Designing a minibinder for a Rieske domain

A binder for this site on a Rieske domain-containing protein from Pseudomonadota must suit two kinds of chemistry at once. Acidic side chains and exposed backbone, which are costly to strip of water, lie beside aromatic rings and a loop containing proline and leucine.

Target sequence: MEDKIRLCSVDDVAEGFPCAVNPVGFIALAVFRVANEVFVTGNLCTHGNALLSDGYQEGDVIECPLHGGAFCIRSGEPVSLPCSERIPTYEPILENGQVFIRRARAQRVDENDF

Starting binder, 76 residues: RRIPLEEFRGRYDELRELILRYARRYGFDLDVQLRRLRRLVDEDGTIDVAAFERFEAYIRHLARKLEARRRAAARQ

Here is the predicted structure of the unmutated complex.
């Protein structure tokens, strides 16, 4: 099994304008830029059916567009109510101008509660 | 740079109307976006122009994504 999943081009991600990625057979992901760094999280807000990539980013905080809850992009920790559960994060691998994550550390849709 | 809201009222109201129009067209959560807009105005009645412009850019970007998503769904 290939152990890396290609997500997007580094050039597709700007601070304040996160990129949604939907890899085949995997959970929905969001790719963020904070200054010169790239971060990858699950894209589904844990409190409701909303995408973090549609939220307002301010620095390393992303605000869910539903109910206004927010998460730390770096750690996945909720930073404001109503969000109380951590979102998954994934270490980015930058190669040839592309963003990857390792499949072994990625959450598979068919391995978890969906 | 901060200025009194009354000197900025036209642009503020224009963005508010844009948010309302986009909520109708795309169905996003109006309350969240209007709360963020209101927070740009400090207790002293002034608004940070740069912060306003960053939020305006976000709203227009979100609308472009939602339009693209709508068009993609229509093709399926």
């Amino acid at each position: 099994m290939e152990d890396k999943i290609r997500l997007c081009s580094v050039d597709d991600v700007a601070e304040g304008f996160p990129c949604a990625v939907n890899p085949v057979g995997f959970i929905a992901l969001a790719v963020f830029r904070v200054a010169n760094e790239v971060f990858v999280t699950g894209n589904l807000c844990t409190h409701g059916n909303a995408l973090l990539s549609d939220g307002y980013q301010e620095g390393d905080v992303i605000e869910c567009p539903l109910h206004g809850g927010a998460f730390c992009i770096r750690s996945g920790e909720p930073v404001s109510l109503p969000c109380s559960e951590r979102i998954p994060t994934y270490e980015p691998i930058l190669e040839n101008g592309q963003v990857f994550i390792r499949r072994a550390r990625a959450q598979r849709v068919d391995e978890n509660d969906f | 740079r901060r200025i009194p809201l009354e000197e900025f009222r036209g642009r503020y109201d224009e963005l508010r109307e844009l948010i309302l129009r986009y909520a109708r067209r795309y169905g996003f959560d109006l309350d969240v976006q209007l709360r963020r807009l209101r927070r740009l105005v400090d207790e002293d009645g002034t608004i940070d122009v740069a912060a306003f412009e960053r939020f305006e850019a976000y709203i227009r970007h979100l609308a472009r994504k939602l339009e693209a998503r709508r068009r993609a769904a229509a093709r399926q």

All structures and outcomes here are computed predictions, untested by experiment. Each design is compared with its parent, the best design up to that point.

Binder L62, in helix 3, rests against target D54. Is L62→K likely to hurt the interaction? Yes, it is predicted to hurt badly. No reliable binding mode emerges. Although lysine complements aspartate, binder K65 and R69 already pair with D54, so another charge may crowd them while sacrificing a nonpolar contact.

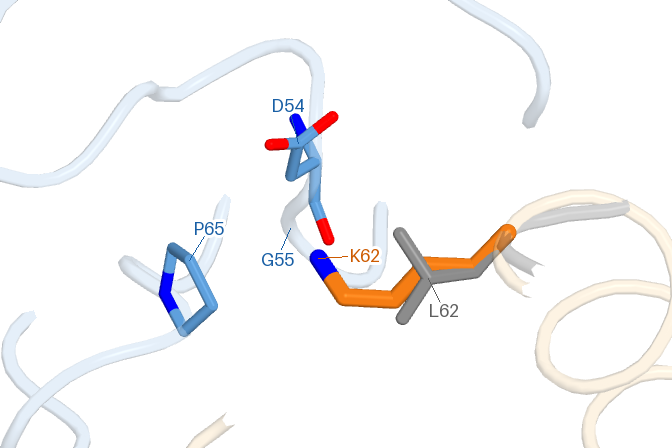
L62→K, overlaid on the parent's pose near target D54, G55 and P65, with the old side chain gray, the new one orange and target residues blue. The close-ups each come from a single predicted structure, whose polar contacts are dashed; the text goes by what most predictions agree on, which may be fewer bonds.

Binder R36, in helix 2, touches target Y56 and forms salt bridges with E58 and E63. Binder Y58, in helix 3, lies against target D54, G55 and Y56 and hydrogen-bonds to the D54 backbone. Might R36→D/Y58→F bind more poorly? Yes, much poorer binding is expected. The complex becomes uncertain. An acid facing glutamates and a missing hydroxyl are both plausible causes.

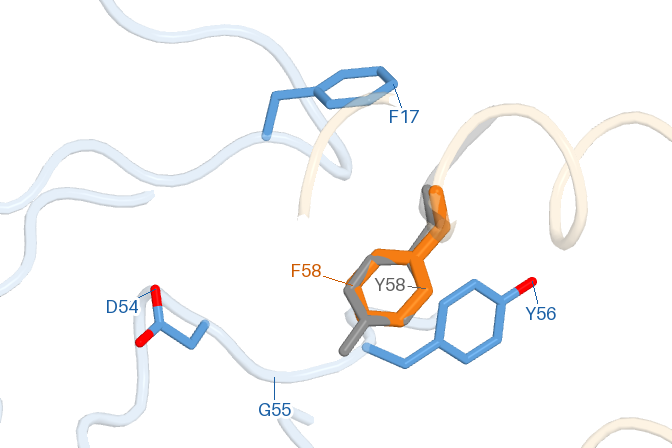
Y58→F, overlaid on the parent's pose near target F17, D54, G55 and Y56.

Binder K65, in helix 3, hydrogen-bonds to the target's S53 backbone and forms a salt bridge with D54. How would K65→H change engagement? It weakens predicted engagement. Histidine only grazes D54, and binder Y58 stops nestling against that residue. A shorter, mostly neutral side chain probably cannot do both of lysine's jobs.

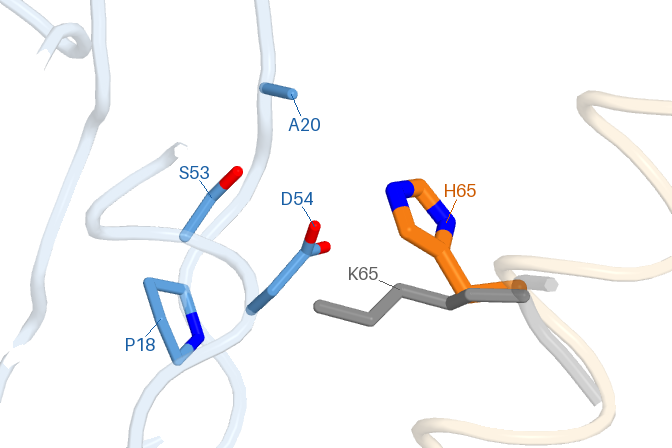
K65→H beside target P18, A20, S53 and D54.

Binder Y58 covers target D54 through Y56. How does Y58→D compare with the parent? It is predicted to underperform by a wide margin. The binder finds no dependable placement, probably because aspartate removes the broad ring and brings negative charge to an acidic surface.

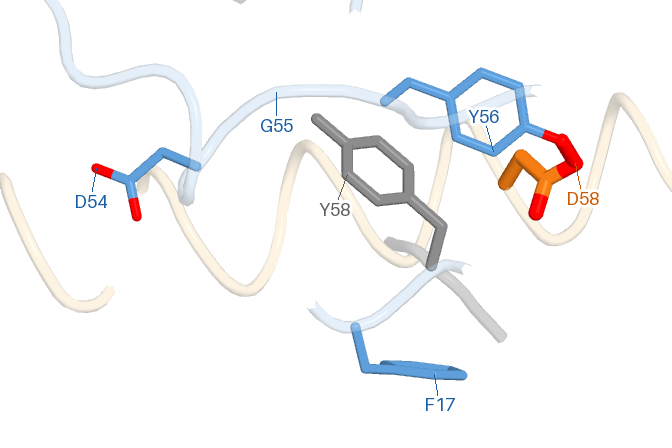
Y58→D beside target F17, D54, G55 and Y56.

Binder Y58 and K65 hydrogen-bond to the target backbone at D54 and S53, respectively. Is binding enhanced by Y58→H/K65→I? No, predicted binding is greatly diminished. No convincing complex forms. Histidine lacks tyrosine's reach and isoleucine lacks lysine's charged tip, so either could be responsible.

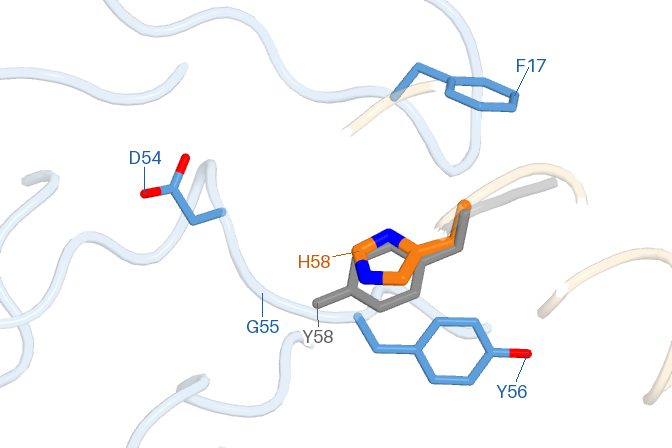
Y58→H beside target F17, D54, G55 and Y56.

Binder L62 and K65 both meet target D54, one by packing and one by charge. Is L62→R/K65→S expected to enhance or reduce affinity? It is expected to reduce it sharply. The binder's position is unresolved. Moving the positive charge one helical turn apparently cannot replace the original arrangement, though the two effects are inseparable here.

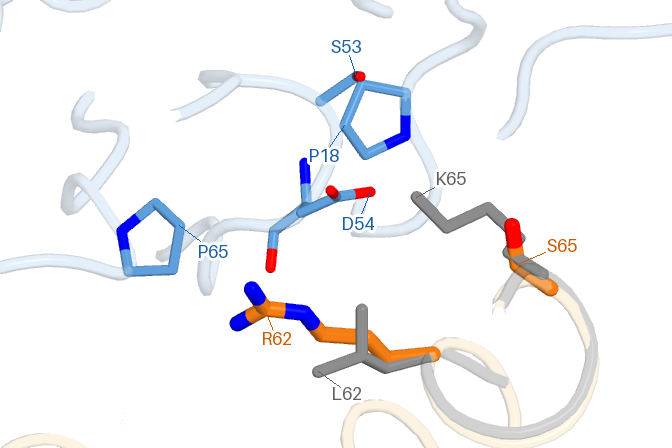
L62→R/K65→S, overlaid on the parent's pose near target P18, S53, D54 and P65.

Binder Y58 offers a ring and a hydrogen bond to the target's D54–Y56 stretch. Is Y58→R likely to hurt? Yes, severely, according to the prediction. Again there is no trustworthy pose. Since both an acid and a base fare badly here, tyrosine's shape and hydroxyl placement probably matter more than charge.

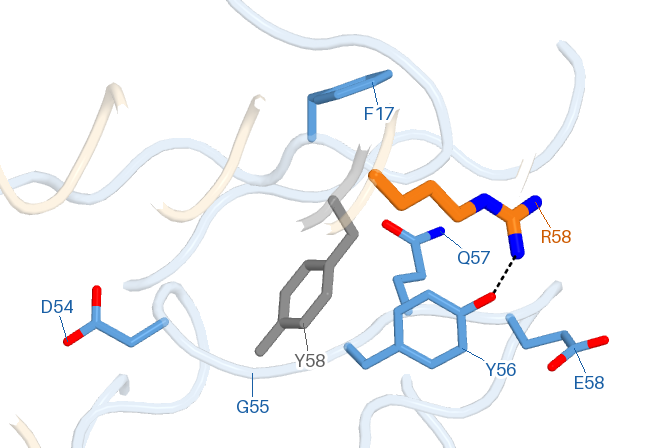
Y58→R beside target F17, D54, G55, Y56, Q57 and E58.

In binder helix 3, A51 just brushes target Y56, and R75 has no lasting target contact. Might A51→R/R75→A bind more poorly? No, it is predicted to bind better, and it becomes the parent. R51 forms a salt bridge with target E58, while A75 stays uninvolved. Binder R36 gains a hydrogen bond to the target's C64 backbone, and binder Y58 loses its packing against D54. The new charge pair is the likeliest benefit, though neither substitution is tested alone.

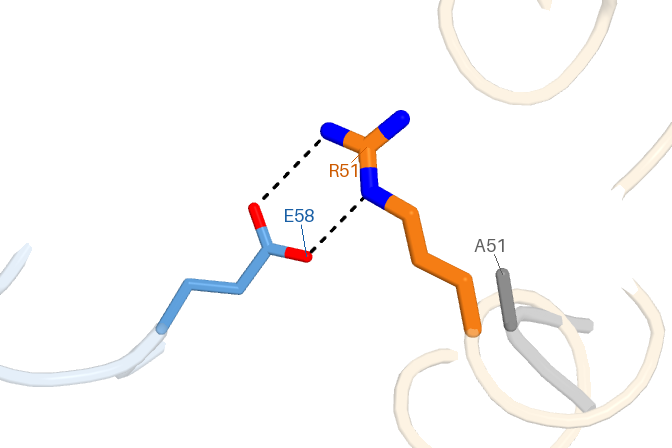
A51→R beside target E58.

Binder L62 still sits against target D54. How would L62→V change engagement? Predicted engagement weakens. Valine keeps the contact, so the explanation is not obvious. Its shorter, β-branched side chain may fill the space less well and suit the helix less than leucine.

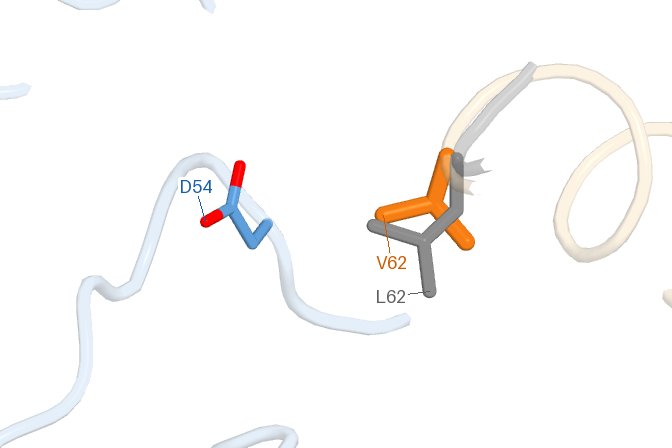
L62→V beside target D54.

Binder R36 now touches target Y56, pairs with E63 and hydrogen-bonds to the C64 backbone, while binder L62 meets target D54. How does R36→K/L62→V compare with the parent? It is predicted to fall far short. K36 keeps the Y56 contact and salt bridge but loses the hydrogen bond and close packing against E63, and V62 hardly reaches D54. The drop exceeds that of L62→V alone, suggesting that lysine adds a cost, perhaps through looser packing.

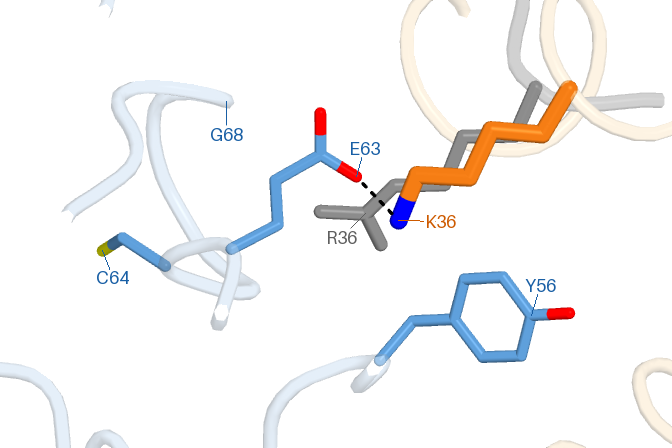
R36→K beside target Y56, E63, C64 and G68.

Binder R54, in helix 3, makes only glancing contact with target Y56. Is binding enhanced by R54→L? No, predicted binding falls steeply. No credible pose remains, which so faint a contact does not explain. The arginine may supply longer-range attraction to the acidic site.

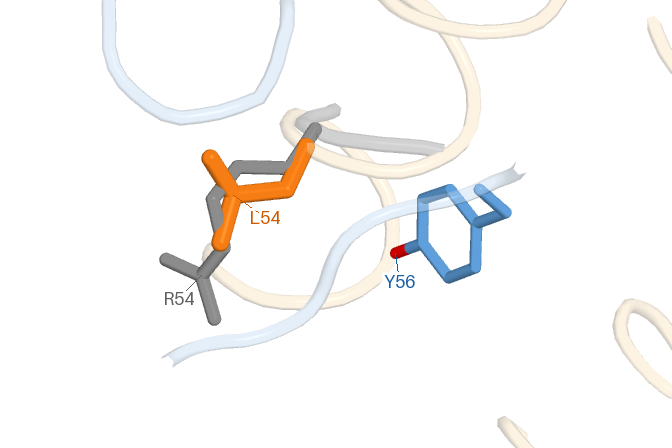
R54→L, overlaid on the parent's pose near target Y56.

Binder D29, in a loop, skims target P65, L66 and H67, while binder V32, in helix 2, lies against target H67 and G68. Is D29→P/V32→T expected to enhance or reduce affinity? It is expected to enhance it, and both substitutions carry forward. P29 settles against L66, and T32 hydrogen-bonds to the L66 backbone. Proline offers a rigid nonpolar surface, and threonine adds a hydroxyl to a valine-like shape. Either or both may help.

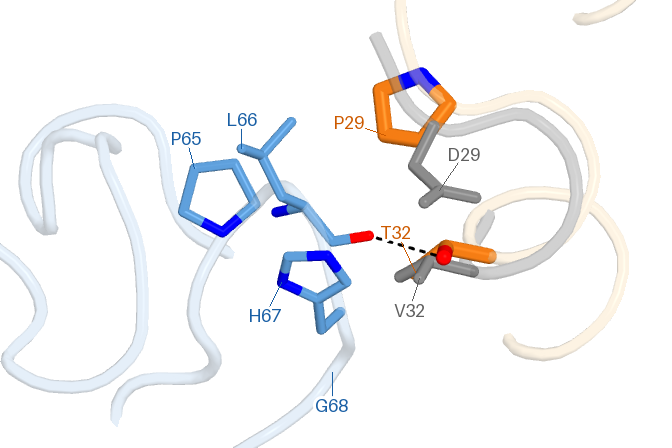
D29→P/V32→T beside target P65, L66, H67 and G68.

Binder R39, in helix 2, forms a salt bridge with target E63, and binder F55, in helix 3, leans on target Y56. Is R39→Q/F55→K likely to hurt? Yes, a large loss is predicted. Q39 disengages, while K55 touches Y56 and takes up a bridge to E63. Binder R54 gains a bridge to target E58, but binder R36 leaves Y56. The new charge pairs apparently cannot offset the lost aromatic packing, the lost R39 bridge or both.

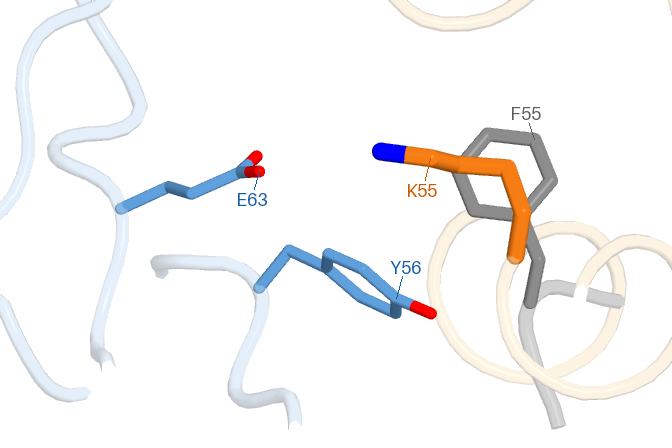
F55→K beside target Y56 and E63.

Binder R36 touches target Y56 and E63, bridges to E63 and hydrogen-bonds to the C64 backbone. Might R36→I bind more poorly? No, better binding is expected, and this design becomes the parent. Isoleucine gives up both polar interactions but still fits against Y56 and E63. Binder T32 now meets target P65, and binder Y58 regains its packing against D54. A compact hydrophobic group probably lets the surfaces close together, while binder R39 remains to pair with E63.

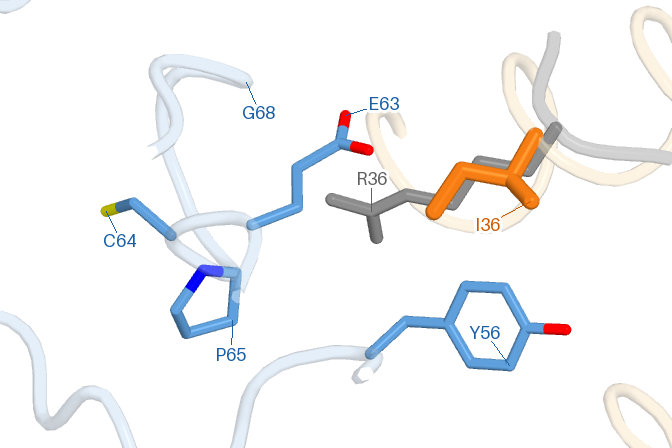
R36→I beside target Y56, E63, C64, P65 and G68.

Binder Q33, in helix 2, lightly touches target P65, and binder F55 rests on target Y56. How would Q33→S/F55→N change engagement? It greatly weakens predicted engagement. The binding mode becomes unclear. Loss of the phenyl ring is the likelier cause, although position 55 is never changed alone.

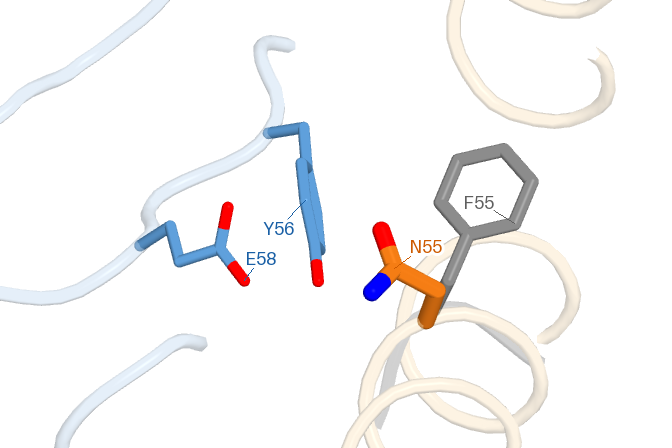
F55→N, overlaid on the parent's pose near target Y56 and E58.

Binder D42, in a loop, and R70, in helix 3, make no persistent target contacts. How does D42→N/R70→Q compare with the parent? It is predicted to match it, and the parent stays. Binder P29 picks up a contact with target P65, but neither new residue engages. Their position outside the interface and the unchanged net charge probably explain the tolerance.

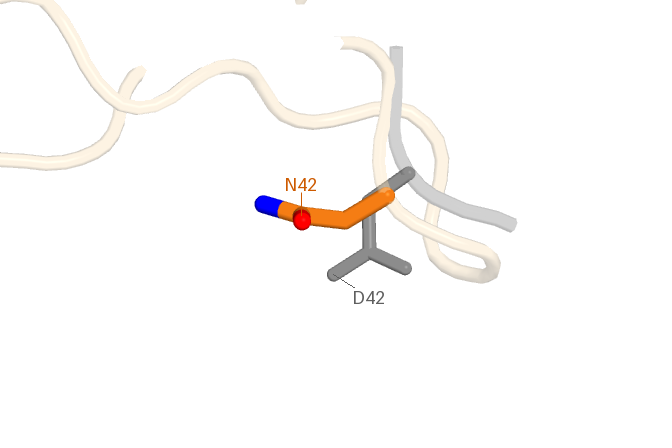
D42→N, with no target residue close enough to draw.

Binder I3, in the first strand, has no regular target contact, and binder Q33 grazes target P65. Is binding enhanced by I3→V/Q33→M? No, predicted binding is essentially unaltered, so neither is kept. V3 stays out of the interface, while M33 and binder P29 both lie against P65. These added contacts may be too peripheral to matter.

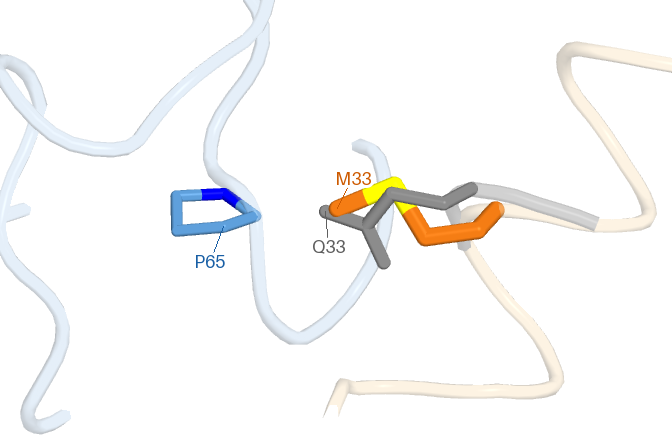
Q33→M beside target P65.

Binder Q33 skirts target P65, while binder R71, in helix 3, has no stable partner on the target. Is Q33→M/R71→E expected to enhance or reduce affinity? Neither is expected, and the parent is retained. Binder P29 again meets P65, but M33 only brushes it and E71 stays clear. Methionine's contact seems marginal, and this charge reversal is probably too remote to count.

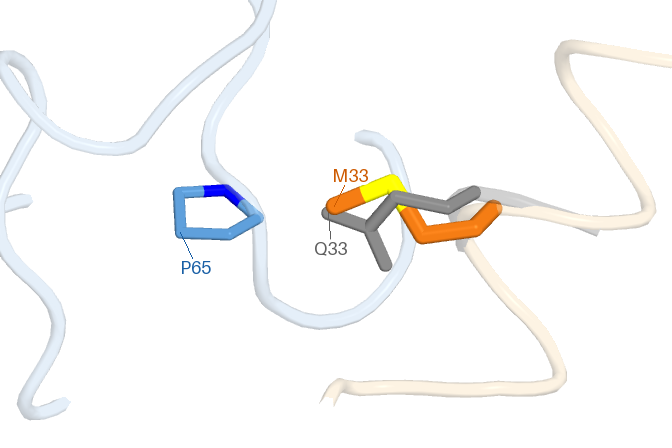
Q33→M beside target P65, in the design that also carries R71→E.

The best design overall carries D29→P/V32→T/R36→I/A51→R/R75→A. It is predicted to bind far better than the starting binder, with a confidently modelled interface.

Final sequence: RRIPLEEFRGRYDELRELILRYARRYGFPLDTQLRILRRLVDEDGTIDVARFERFEAYIRHLARKLEARRRAAAAQ

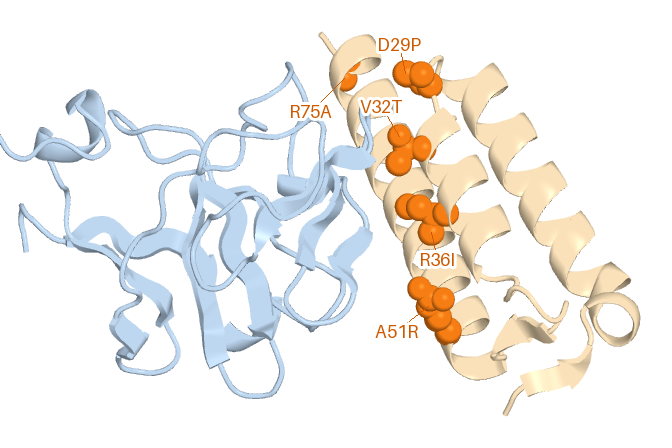
The final complex, with the target pale blue, the binder pale orange and side chains that differ from the start as orange spheres.

Around the target's S53–Y56 stretch, the predictions favor tyrosine at binder position 58 for packing and a backbone hydrogen bond, leucine at 62 for nonpolar bulk, and lysine at 65 to reach both the S53 backbone and D54. Binder R69 also pairs with D54, and H61 meets target F17, though neither is varied.

Against target Y56, they favor hydrophobic side chains: isoleucine at binder position 36 and probably phenylalanine at 55. Arginines surround this patch, with binder R35 and R39 pairing with target E63, binder R51 pairing with target E58, and binder R54 worth keeping despite its slight contact. At the target's P65–L66 loop, they favor binder P29 for packing together with T32 for backbone hydrogen bonds, with binder F28 also covering P65.

The predictions argue against replacing binder Y58, shortening L62 or K65, or making position 55 polar. Even on this acidic target, they disfavor positive charge at binder positions 58 and 62, where fit seems to come first. The substitutions tried at binder positions 3, 42, 70 and 71, like methionine at 33, offer no predicted gain.